# Substitutions in a nanobody against a PaaI family thioesterase

Target, a PaaI family thioesterase from Bacillota: MQWHVRRCERGWKLVSARFCACVRKGEKSLNEFEQRVEHFIALRTRAADTINAMVEMELVSADEESCTMTLRFPLRHWEMNPVGRTHGGILCTLLDMAMGGIAYACSDADFTPTIQMSVNFVKGSETGEDLYVKAVCDHCGSRMLMTRAVARLKPGDVVATAVGSYANNKKKAES

Starting nanobody: EVQLVESGGGVVQPGGSLRLSCVASRIISKYSVRAWYRQTPGNQRDWLATIVYSGLALYADSVKGRFTVSRDNAKNTVYLQMNSLRPEDTALYYCRDDNRVYWGQGTLVTVSS

Predicted starting complex, target first:
């Protein structure tokens, strides 16, 4: 399927390849949503000693139409509490990364700081397991982005659920 | 596990050029990210550049315009082209993949007369 070019009247919002993406004839390029997803995963490398860079993470899938992103987090020993289960704060971090990531990808924000999160801790997880976090952006507002996420070890094996809101922040214009 | 091997370091004069390579041991997901860092004795690793699968690249201000990162996905290889080298670019250079967190031995670049 060849990507199609349309001028985007709003200029910033990622909607789909058929609205705001530019595709050269005979060459396939990423649409704006896909570019924002790649930028989200790349930004974490800019400082090697931050929690976002220390957490191992793989993008499994991202879907513009449903505003959904799934991330895989291999769980490591340093992420455990003293009894060998994934630290609740680490689970919050992983959920926050996924929800903030989809909020960023589905918006025109320059950055998406967390306003609030609510997390239900359903069951434990441990070193060596893969945690899959599926995040959805339900509302892409001009000031606020409303998200939810579910963390699972496998289908039907829920570890945590979350809802969160993120600011739609822009960097100040520079001359 | 994915292992990354840096190569291409050496001794060059100021103003010279080198091309570093970073080869992965197996094919990595199309969403994977590769980044270059460097380290001098007694200091933390400094980020230099990041490239995503599509070829989108980010650079630290200290190397913009002099360094270029590129990738050859068919060979699982990322390159760092370093031009207009200065003595302060002397360091051990590392490549990293965001799918697995690890540091190899690096490749040494020495810029001296």
């Amino acid at each position: 399927m060849q990507w199609h070019v349309r001028r985007c009247e709003r200029g910033w919002k990622l909607v789909s390849a058929r609205f705001c993406a530019c595709v050269r004839k005979g060459e396939k390029s990423l649409n704006e949503f896909e570019q924002r997803v790649e930028h989200f995963i790349a930004l974490r490398t800019r400082a090697a000693d931050t929690i976002n860079a220390m957490v191992e993470m793989e993008l499994v899938s991202a879907d513009e139409e449903s505003c959904t992103m799934t991330l895989r987090f291999p769980l490591r020993h340093w992420e455990m509490n003293p009894v060998g289960r994934t630290h609740g704060g680490i689970l919050c971090t992983l959920l926050d990364m996924a929800m903030g990531g989809i909020a960023y990808a589905c918006s025109d924000a320059d950055f998406t700081p967390t306003i609030q999160m609510s997390v239900n801790f359903v069951k434990g997880s441990e070193t060596g397991e893969d945690l899959y976090v599926k995040a959805v952006c339900d509302h892409c507002g001009s000031r606020m982005l409303m998200t939810r996420a579910v963390a699972r070890l496998k289908p039907g094996d829920v570890v945590a659920t979350a809802v969160g809101s993120y600011a739609n922040n822009k960097k100040k214009a520079e001359s | 596990e994915v292992q990354l091997v840096e190569s291409g370091g050496g001794v060059v004069q100021p103003g010279g050029s080198l091309r570093l390579s970073c080869v992965a041991s197996r094919i990595i997901s199309k969403y994977s990210v590769r980044a270059w860092y460097r380290q001098t004795p007694g200091n933390q690793r400094d980020w230099l550049a990041t490239i995503v699968y599509s070829g989108l690249a980010l650079y630290a201000d200290s190397v913009k315009g002099r360094f270029t990162v590129s990738r050859d996905n068919a060979k699982n290889t990322v390159y760092l082209q370093m031009n207009s080298l200065r003595p302060e670019d002397t360091a051990l250079y590392y490549c990293r993949d965001d799918n697995r967190v690890y540091w190899g031995q690096g490749t040494l670049v020495t810029v001296s007369s």

The site of interest covers the target's helical stretch from Glu34 to Arg46, nearby Leu30 and Arg76, and the segment running from Ala47 into a strand at Glu58 and Leu59. Every structure and outcome here is a model's prediction, not a measurement. Numbering is sequential along each chain rather than by an antibody scheme. Each design is built on and compared with the template, the best binder so far. At first this is the starting nanobody, which has no reliable placement on the target.

1. Glutamine in place of the binder's Thr50, in CDR2, probably impairs binding. The polar side chain becomes longer and more flexible, but neither version docks convincingly, so contacts offer no explanation. Thr50 stays.

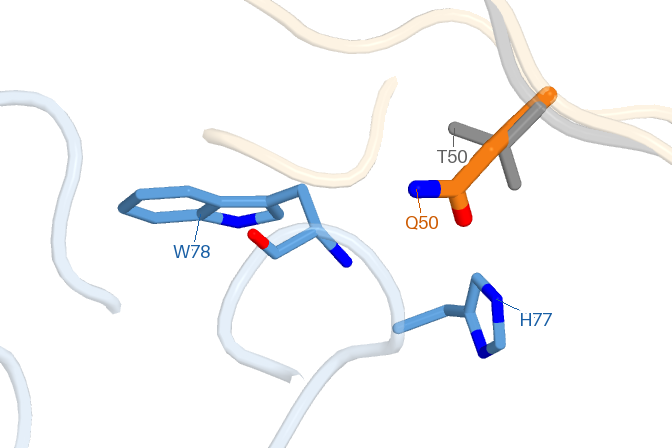
Glutamine in place of Thr50 near target His77 and Trp78, with the old binder laid onto the new pose; in close-ups the old side chain is gray, the new one orange and target residues blue. Throughout, dashed lines are the polar contacts of just the one model drawn; the discussion ignores those that don't recur across predictions.

2. With valine in place of Tyr31, in CDR1, the predicted affinity falls. Losing the aromatic ring may remove useful packing surface, though the pose is too uncertain to tell. Tyr31 is kept.

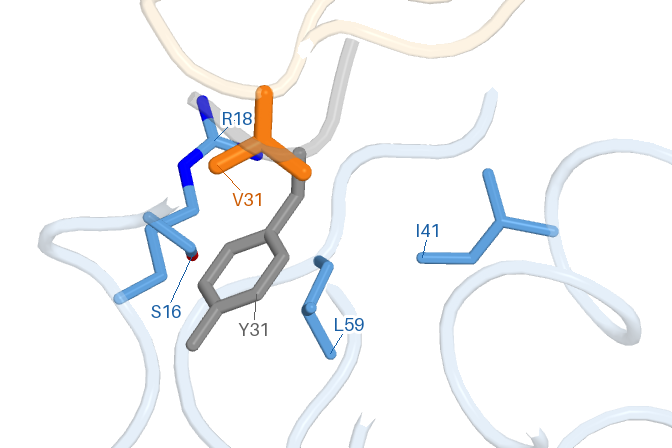
Valine in place of Tyr31, with target Ser16, Arg18, Ile41 and Leu59.

3. If tyrosine is introduced in place of Ser54, in CDR2, binding is expected to weaken. A small hydroxyl side chain becomes a bulky ring, and the binder still has no dependable placement. The template is unchanged.

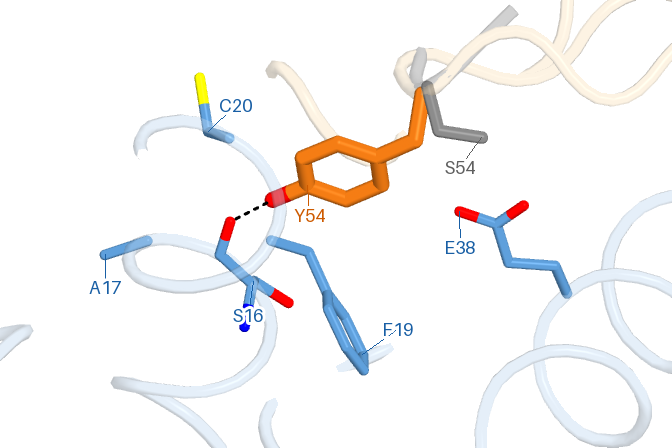
Tyrosine in place of Ser54 near target Phe19, Cys20 and Glu38, with the old binder laid onto the new pose.

4. Putting serine in place of Leu58, in CDR2, should make binding weaker in the model. The lost hydrophobic surface is a possible cause, although no trustworthy contacts support this. Leu58 remains.

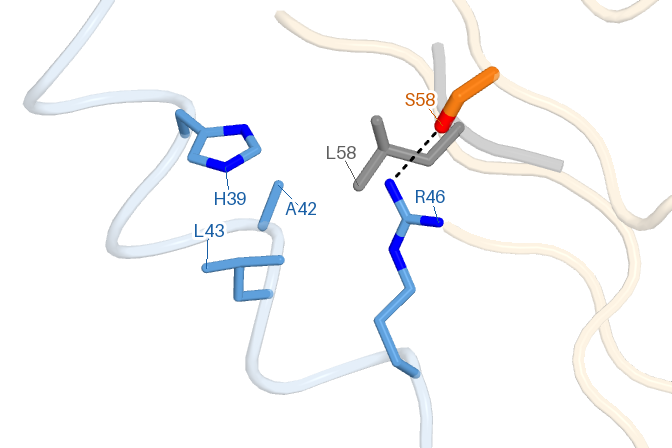
Serine in place of Leu58, with target His39, Ala42, Leu43 and Arg46.

5. With glutamine in place of Val33, in CDR1, the modelled interaction suffers. A polar amide is harder to bury than a compact hydrocarbon, but without a settled pose that reason is conjecture. Val33 stays.

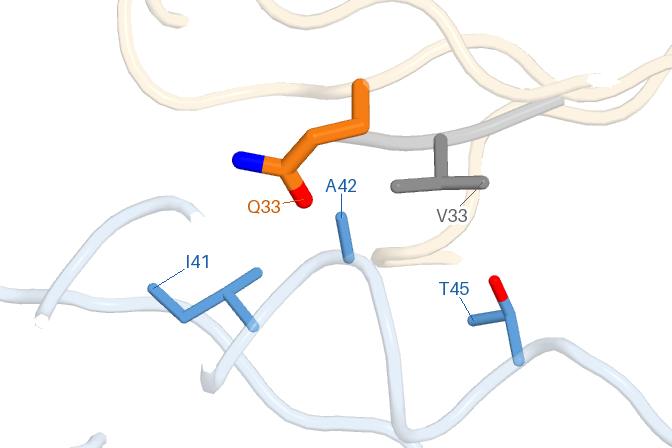
Glutamine in place of Val33, with target Ile41, Ala42 and Thr45.

6. Histidine in place of Val101, in CDR3, is predicted to impair binding. The side chain becomes larger and more polar, while its partners on the target remain unresolved. The substitution is dropped.

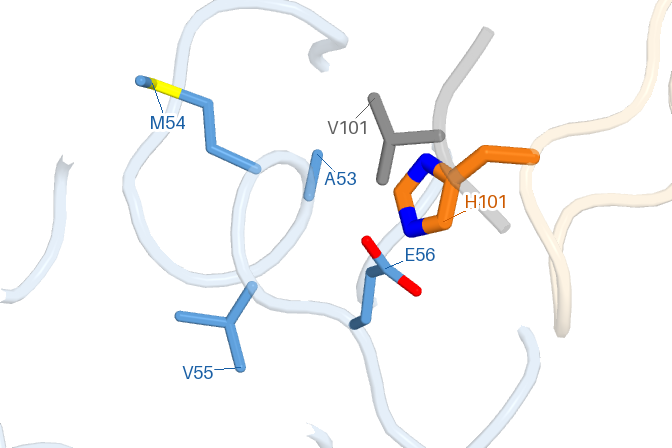
Histidine in place of Val101, with target Ala53, Met54, Val55 and Glu56.

7. With lysine in place of Ser54, the computed affinity falls. A long, positive side chain could pair with acidic target residues, yet no reliable pose emerges. Ser54 is retained.

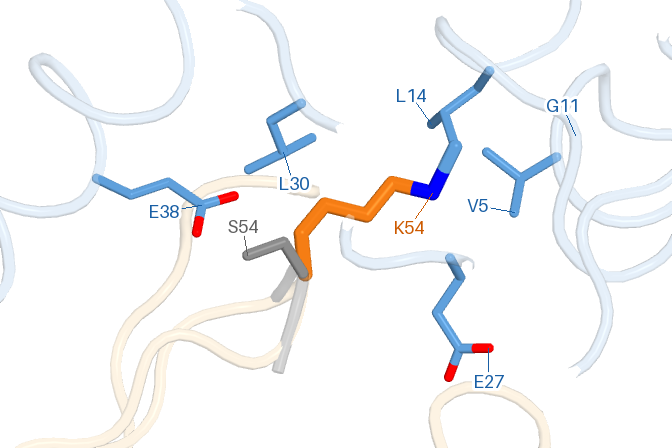
Lysine in place of Ser54 near target Glu27, Leu30 and Glu38, with the old binder laid onto the new pose.

8. If phenylalanine takes the place of Ser54, binding is expected to weaken. Docking remains uncertain. Tyrosine, lysine and phenylalanine differ in chemistry but all exceed serine in size, which suggests that this position favors a small residue. The template stands.

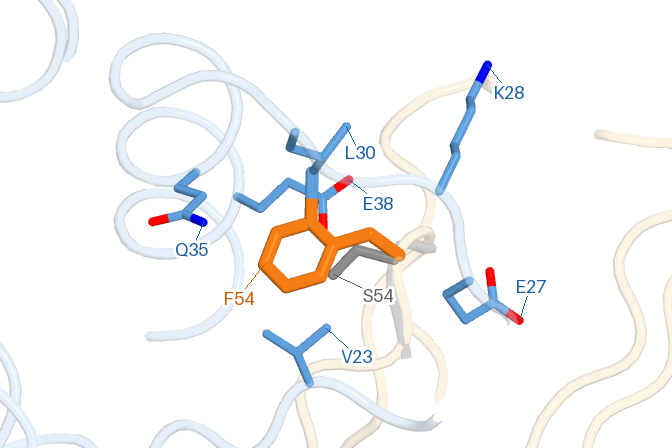
Phenylalanine in place of Ser54 near target Leu30, Gln35 and Glu38, with the old binder laid onto the new pose.

9. Isoleucine in place of Leu56 (CDR2), together with tyrosine in place of Asn99 (CDR3), should leave predicted binding about the same. Contacts can now be read: Ile56 grazes the target's Gln35 and Glu38, while Tyr99 lies against its Glu58 and Arg72 and hydrogen-bonds to that arginine. These bring no clear gain, and neither substitution is carried forward.

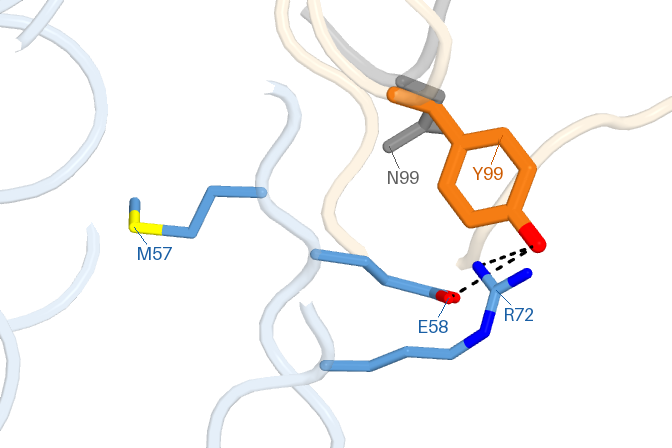
Tyrosine in place of Asn99, with target Met57, Glu58 and Arg72.

10. With threonine in place of Tyr53, in CDR2, the modelled interaction benefits. Thr53 makes no lasting contact with the target, so the effect may be indirect, perhaps because removing the ring lets the loop settle against the helix. This design becomes the template.

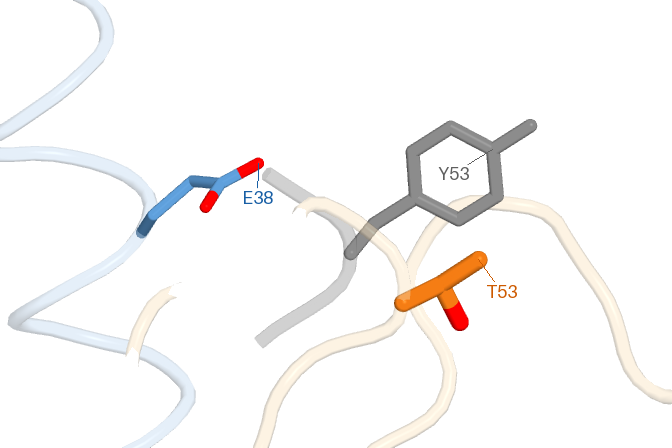
Threonine in place of Tyr53, with target Glu38.

11. Alanine in place of Val52, in CDR2, is predicted to impair binding severely. Val52 only brushes the target's Glu38, Ile41 and Ala42, yet with alanine the binder loses its reliable placement. Such light contacts hardly explain so large a loss. Val52 stays in the template.

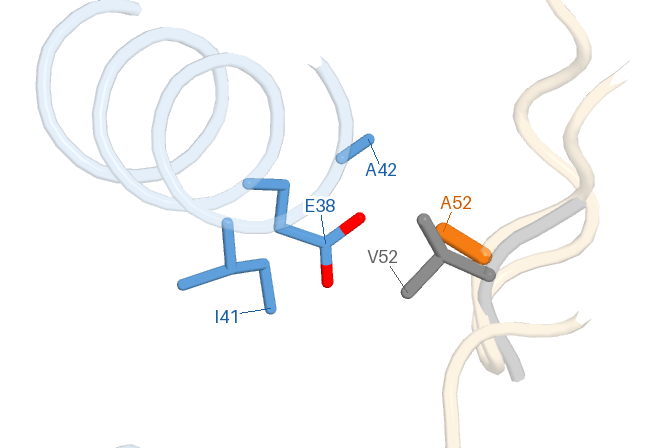
Alanine in place of Val52 near target Glu38, Ile41 and Ala42, with the variant laid onto the earlier design's pose.

12. With asparagine in place of Asp98 and glycine in place of Arg100, both in CDR3, the predicted affinity rises. Asn98 keeps the aspartate's backbone hydrogen bond to the target's Arg44. Arg100 had no steady partner, and Gly100 just reaches the target's Glu56. Elsewhere, the binder's Val33 now packs against target Ala42, and its Arg96 hydrogen-bonds to the backbone of target Ala53. Shedding two charges and a long side chain may help the loop seat, but this design cannot separate the substitutions. Both enter the template.

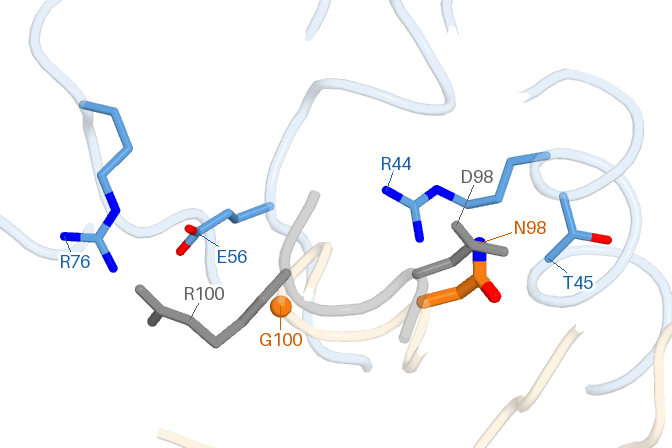
Asparagine in place of Asp98 and glycine in place of Arg100, with target Arg44, Thr45, Glu56 and Arg76.

13. If tyrosine is introduced in place of Arg96, in CDR3, binding is expected to weaken sharply. Tyr96 still hydrogen-bonds to the backbone of target Ala53 and adds packing against target Thr45, but the binder shifts. Its Ser29 and Asn98 gain hydrogen bonds to target Glu58 and the Met57 backbone, respectively, while Val33 leaves target Ala42 and Asn98 loses its bond to target Arg44. The rigid ring may be displacing the binder from the helix. Arg96 is kept.

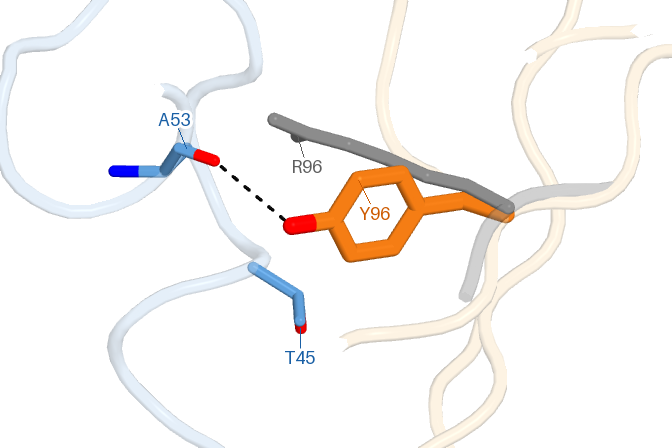
Tyrosine in place of Arg96 near target Thr45 and Ala53, with the old binder laid onto the new pose.

14. Putting alanine in place of Val52, now alongside Asn98 and Gly100, should make modelled binding tighter. Either side chain rests against the target's Glu38. With alanine, the binder's Ser54 gains a backbone hydrogen bond to Glu38 and its Asn98 packs against target Ile41, although the bonds from Arg96 to target Ala53 and from Asn98 to target Arg44 disappear. The contrast with design 11 suggests that the smaller residue lets CDR2 fit more closely only with the altered CDR3. Ala52 joins the template.

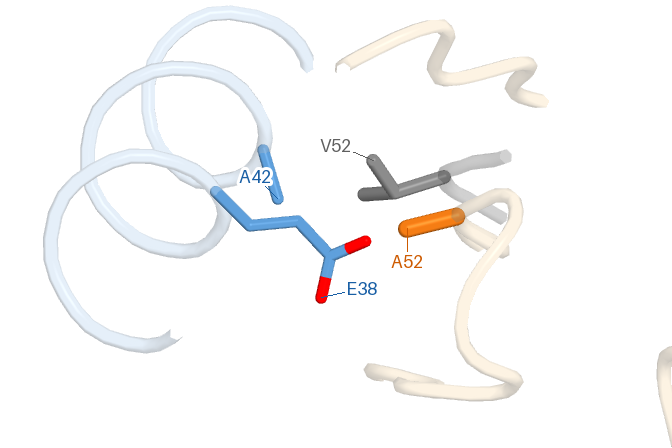
Alanine in place of Val52, with target Glu38 and Ala42.

15. With leucine in place of Ser54, the predicted interaction suffers. Serine touches the target's Leu30 and hydrogen-bonds to its Glu38 through both backbone and side chain. Leucine keeps the backbone bond and leans on Glu38, but has no hydroxyl to offer. The pose moves: the binder's Ser29 and Arg96 find new hydrogen bonds, while its Lys30 loses a salt bridge to target Glu34 and its Tyr31 leaves target Val37 and Ile41. As with the earlier replacements, extra bulk and the missing short hydroxyl are plausible causes. Ser54 stays.

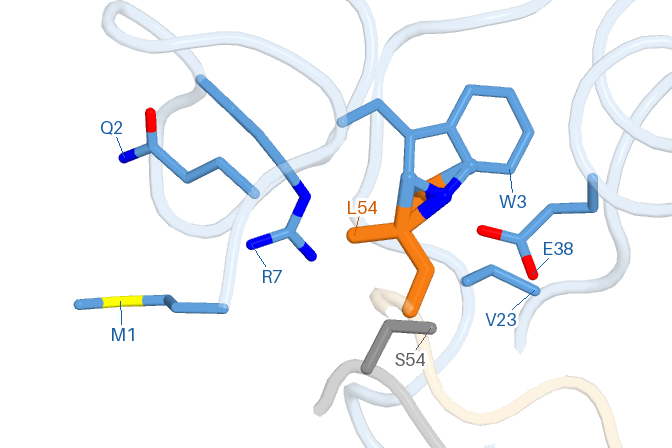
Leucine in place of Ser54 near target Trp3, Arg7, Val23 and Glu38, with the old binder laid onto the new pose.

16. Leucine in place of Ser54, combined with threonine in place of Asn99, probably impairs binding greatly. Leu54 packs against the target's Leu30 and Glu38, again without the side-chain hydrogen bond. Asn99 rested on target Glu58, whereas Thr99 only skims target Glu56. The binder shifts and, despite new contacts from its Ser29 and Thr50, loses its links from Lys30 to target Glu34, Gln44 to target Asp49, and Asn98 to target Ile41. The loss exceeds that from leucine alone, suggesting that Thr99 adds to it. Neither is kept.

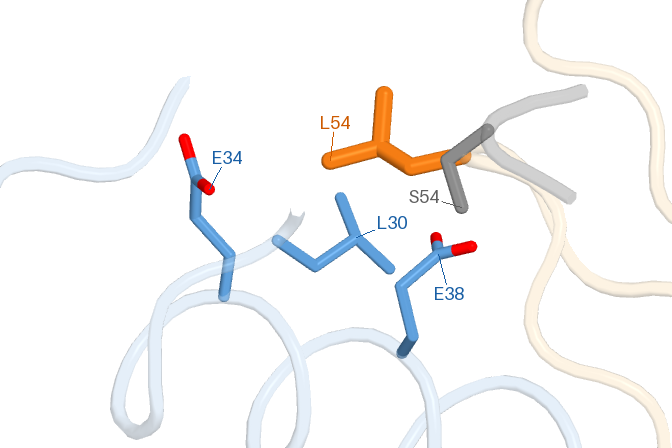
Leucine in place of Ser54, with target Leu30, Glu34 and Glu38.

17. With arginine restored in place of Gly100, the computed affinity stays about where it was. Neither residue holds a steady contact. The binder's Lys30 and Gln44 lose their bonds to target Glu34 and Asp49 at little apparent cost. Position 100 thus seems tolerant, hinting that Asn98 mattered more in design 12, though the background now differs. The template keeps Gly100.

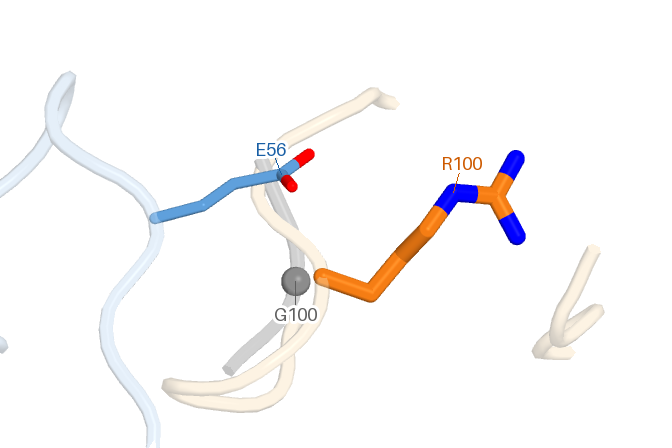
Arginine in place of Gly100, with target Glu56.

18. If glutamine replaces Thr50 in the present template, binding is expected to weaken markedly. Threonine packs against the target's Ala42 and hydrogen-bonds to its Thr45, and glutamine keeps only the packing. The pose shifts, parting the binder's Tyr31, Ala35 and Tyr37 from their packing on target Ile41, Thr45 and Ala48, respectively. The longer side chain probably fits poorly this close to the helix, consistent with design 1. Thr50 stays.

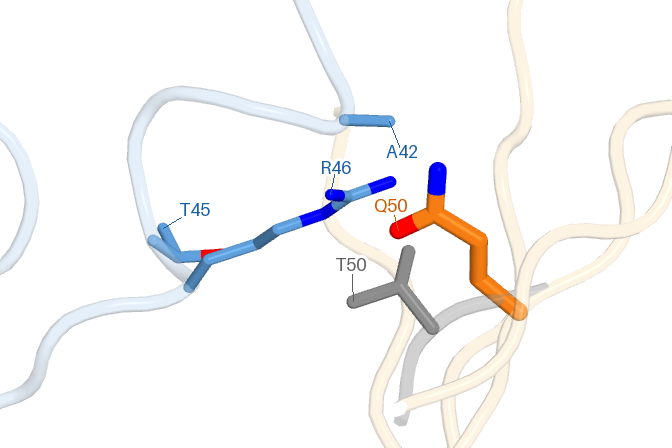
Glutamine in place of Thr50, with target Ala42, Thr45 and Arg46.

The best binder overall is design 14, carrying Ala52, Thr53, Asn98 and Gly100. Its predicted binding is far better than that of the starting nanobody, and its interface is modelled with moderate confidence.

Its sequence: EVQLVESGGGVVQPGGSLRLSCVASRIISKYSVRAWYRQTPGNQRDWLATIATSGLALYADSVKGRFTVSRDNAKNTVYLQMNSLRPEDTALYYCRDNNGVYWGQGTLVTVSS

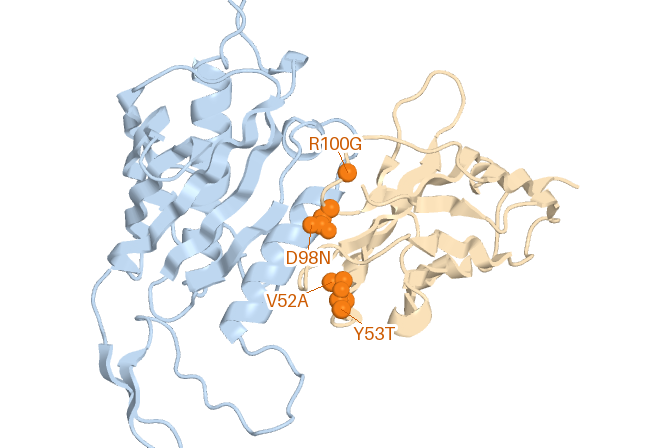
The whole final complex, with the target pale blue, the binder pale orange and side chains that differ from the start as orange spheres.

The predictions favor a binder that lies close along the target's helix, especially at Glu38, Ile41, Ala42 and Thr45. Hydrophobic side chains cover this face: the binder's Tyr31 meets target Val37, Glu38, Ile41 and Leu59, its Val33 meets Ile41 and Ala42, and its Leu58 meets Ala42. Short hydroxyl side chains supply hydrogen bonds, from Thr50 to target Thr45 and from Ser54 to target Glu38. Threonine is favored over tyrosine at binder position 53, and alanine at 52 is favored only with the altered CDR3.

In that loop, Asn98, Asn99 and Val101 rest on target Ile41, Glu58 and Glu56, respectively, while position 100 accepts glycine or arginine. The framework extends the interface, with Tyr37, Trp47 and Trp103 covering target Thr45, Arg46 and Ala48. The polar links to target Glu34 and Asp49 appear less essential.

The predictions disfavor larger residues at binder positions 50 and 54, tyrosine at 96, valine at 31, and the more polar replacements tried at 33, 58 and 101. New contacts do not appear to compensate when a substitution disturbs the binder's fit along the helix.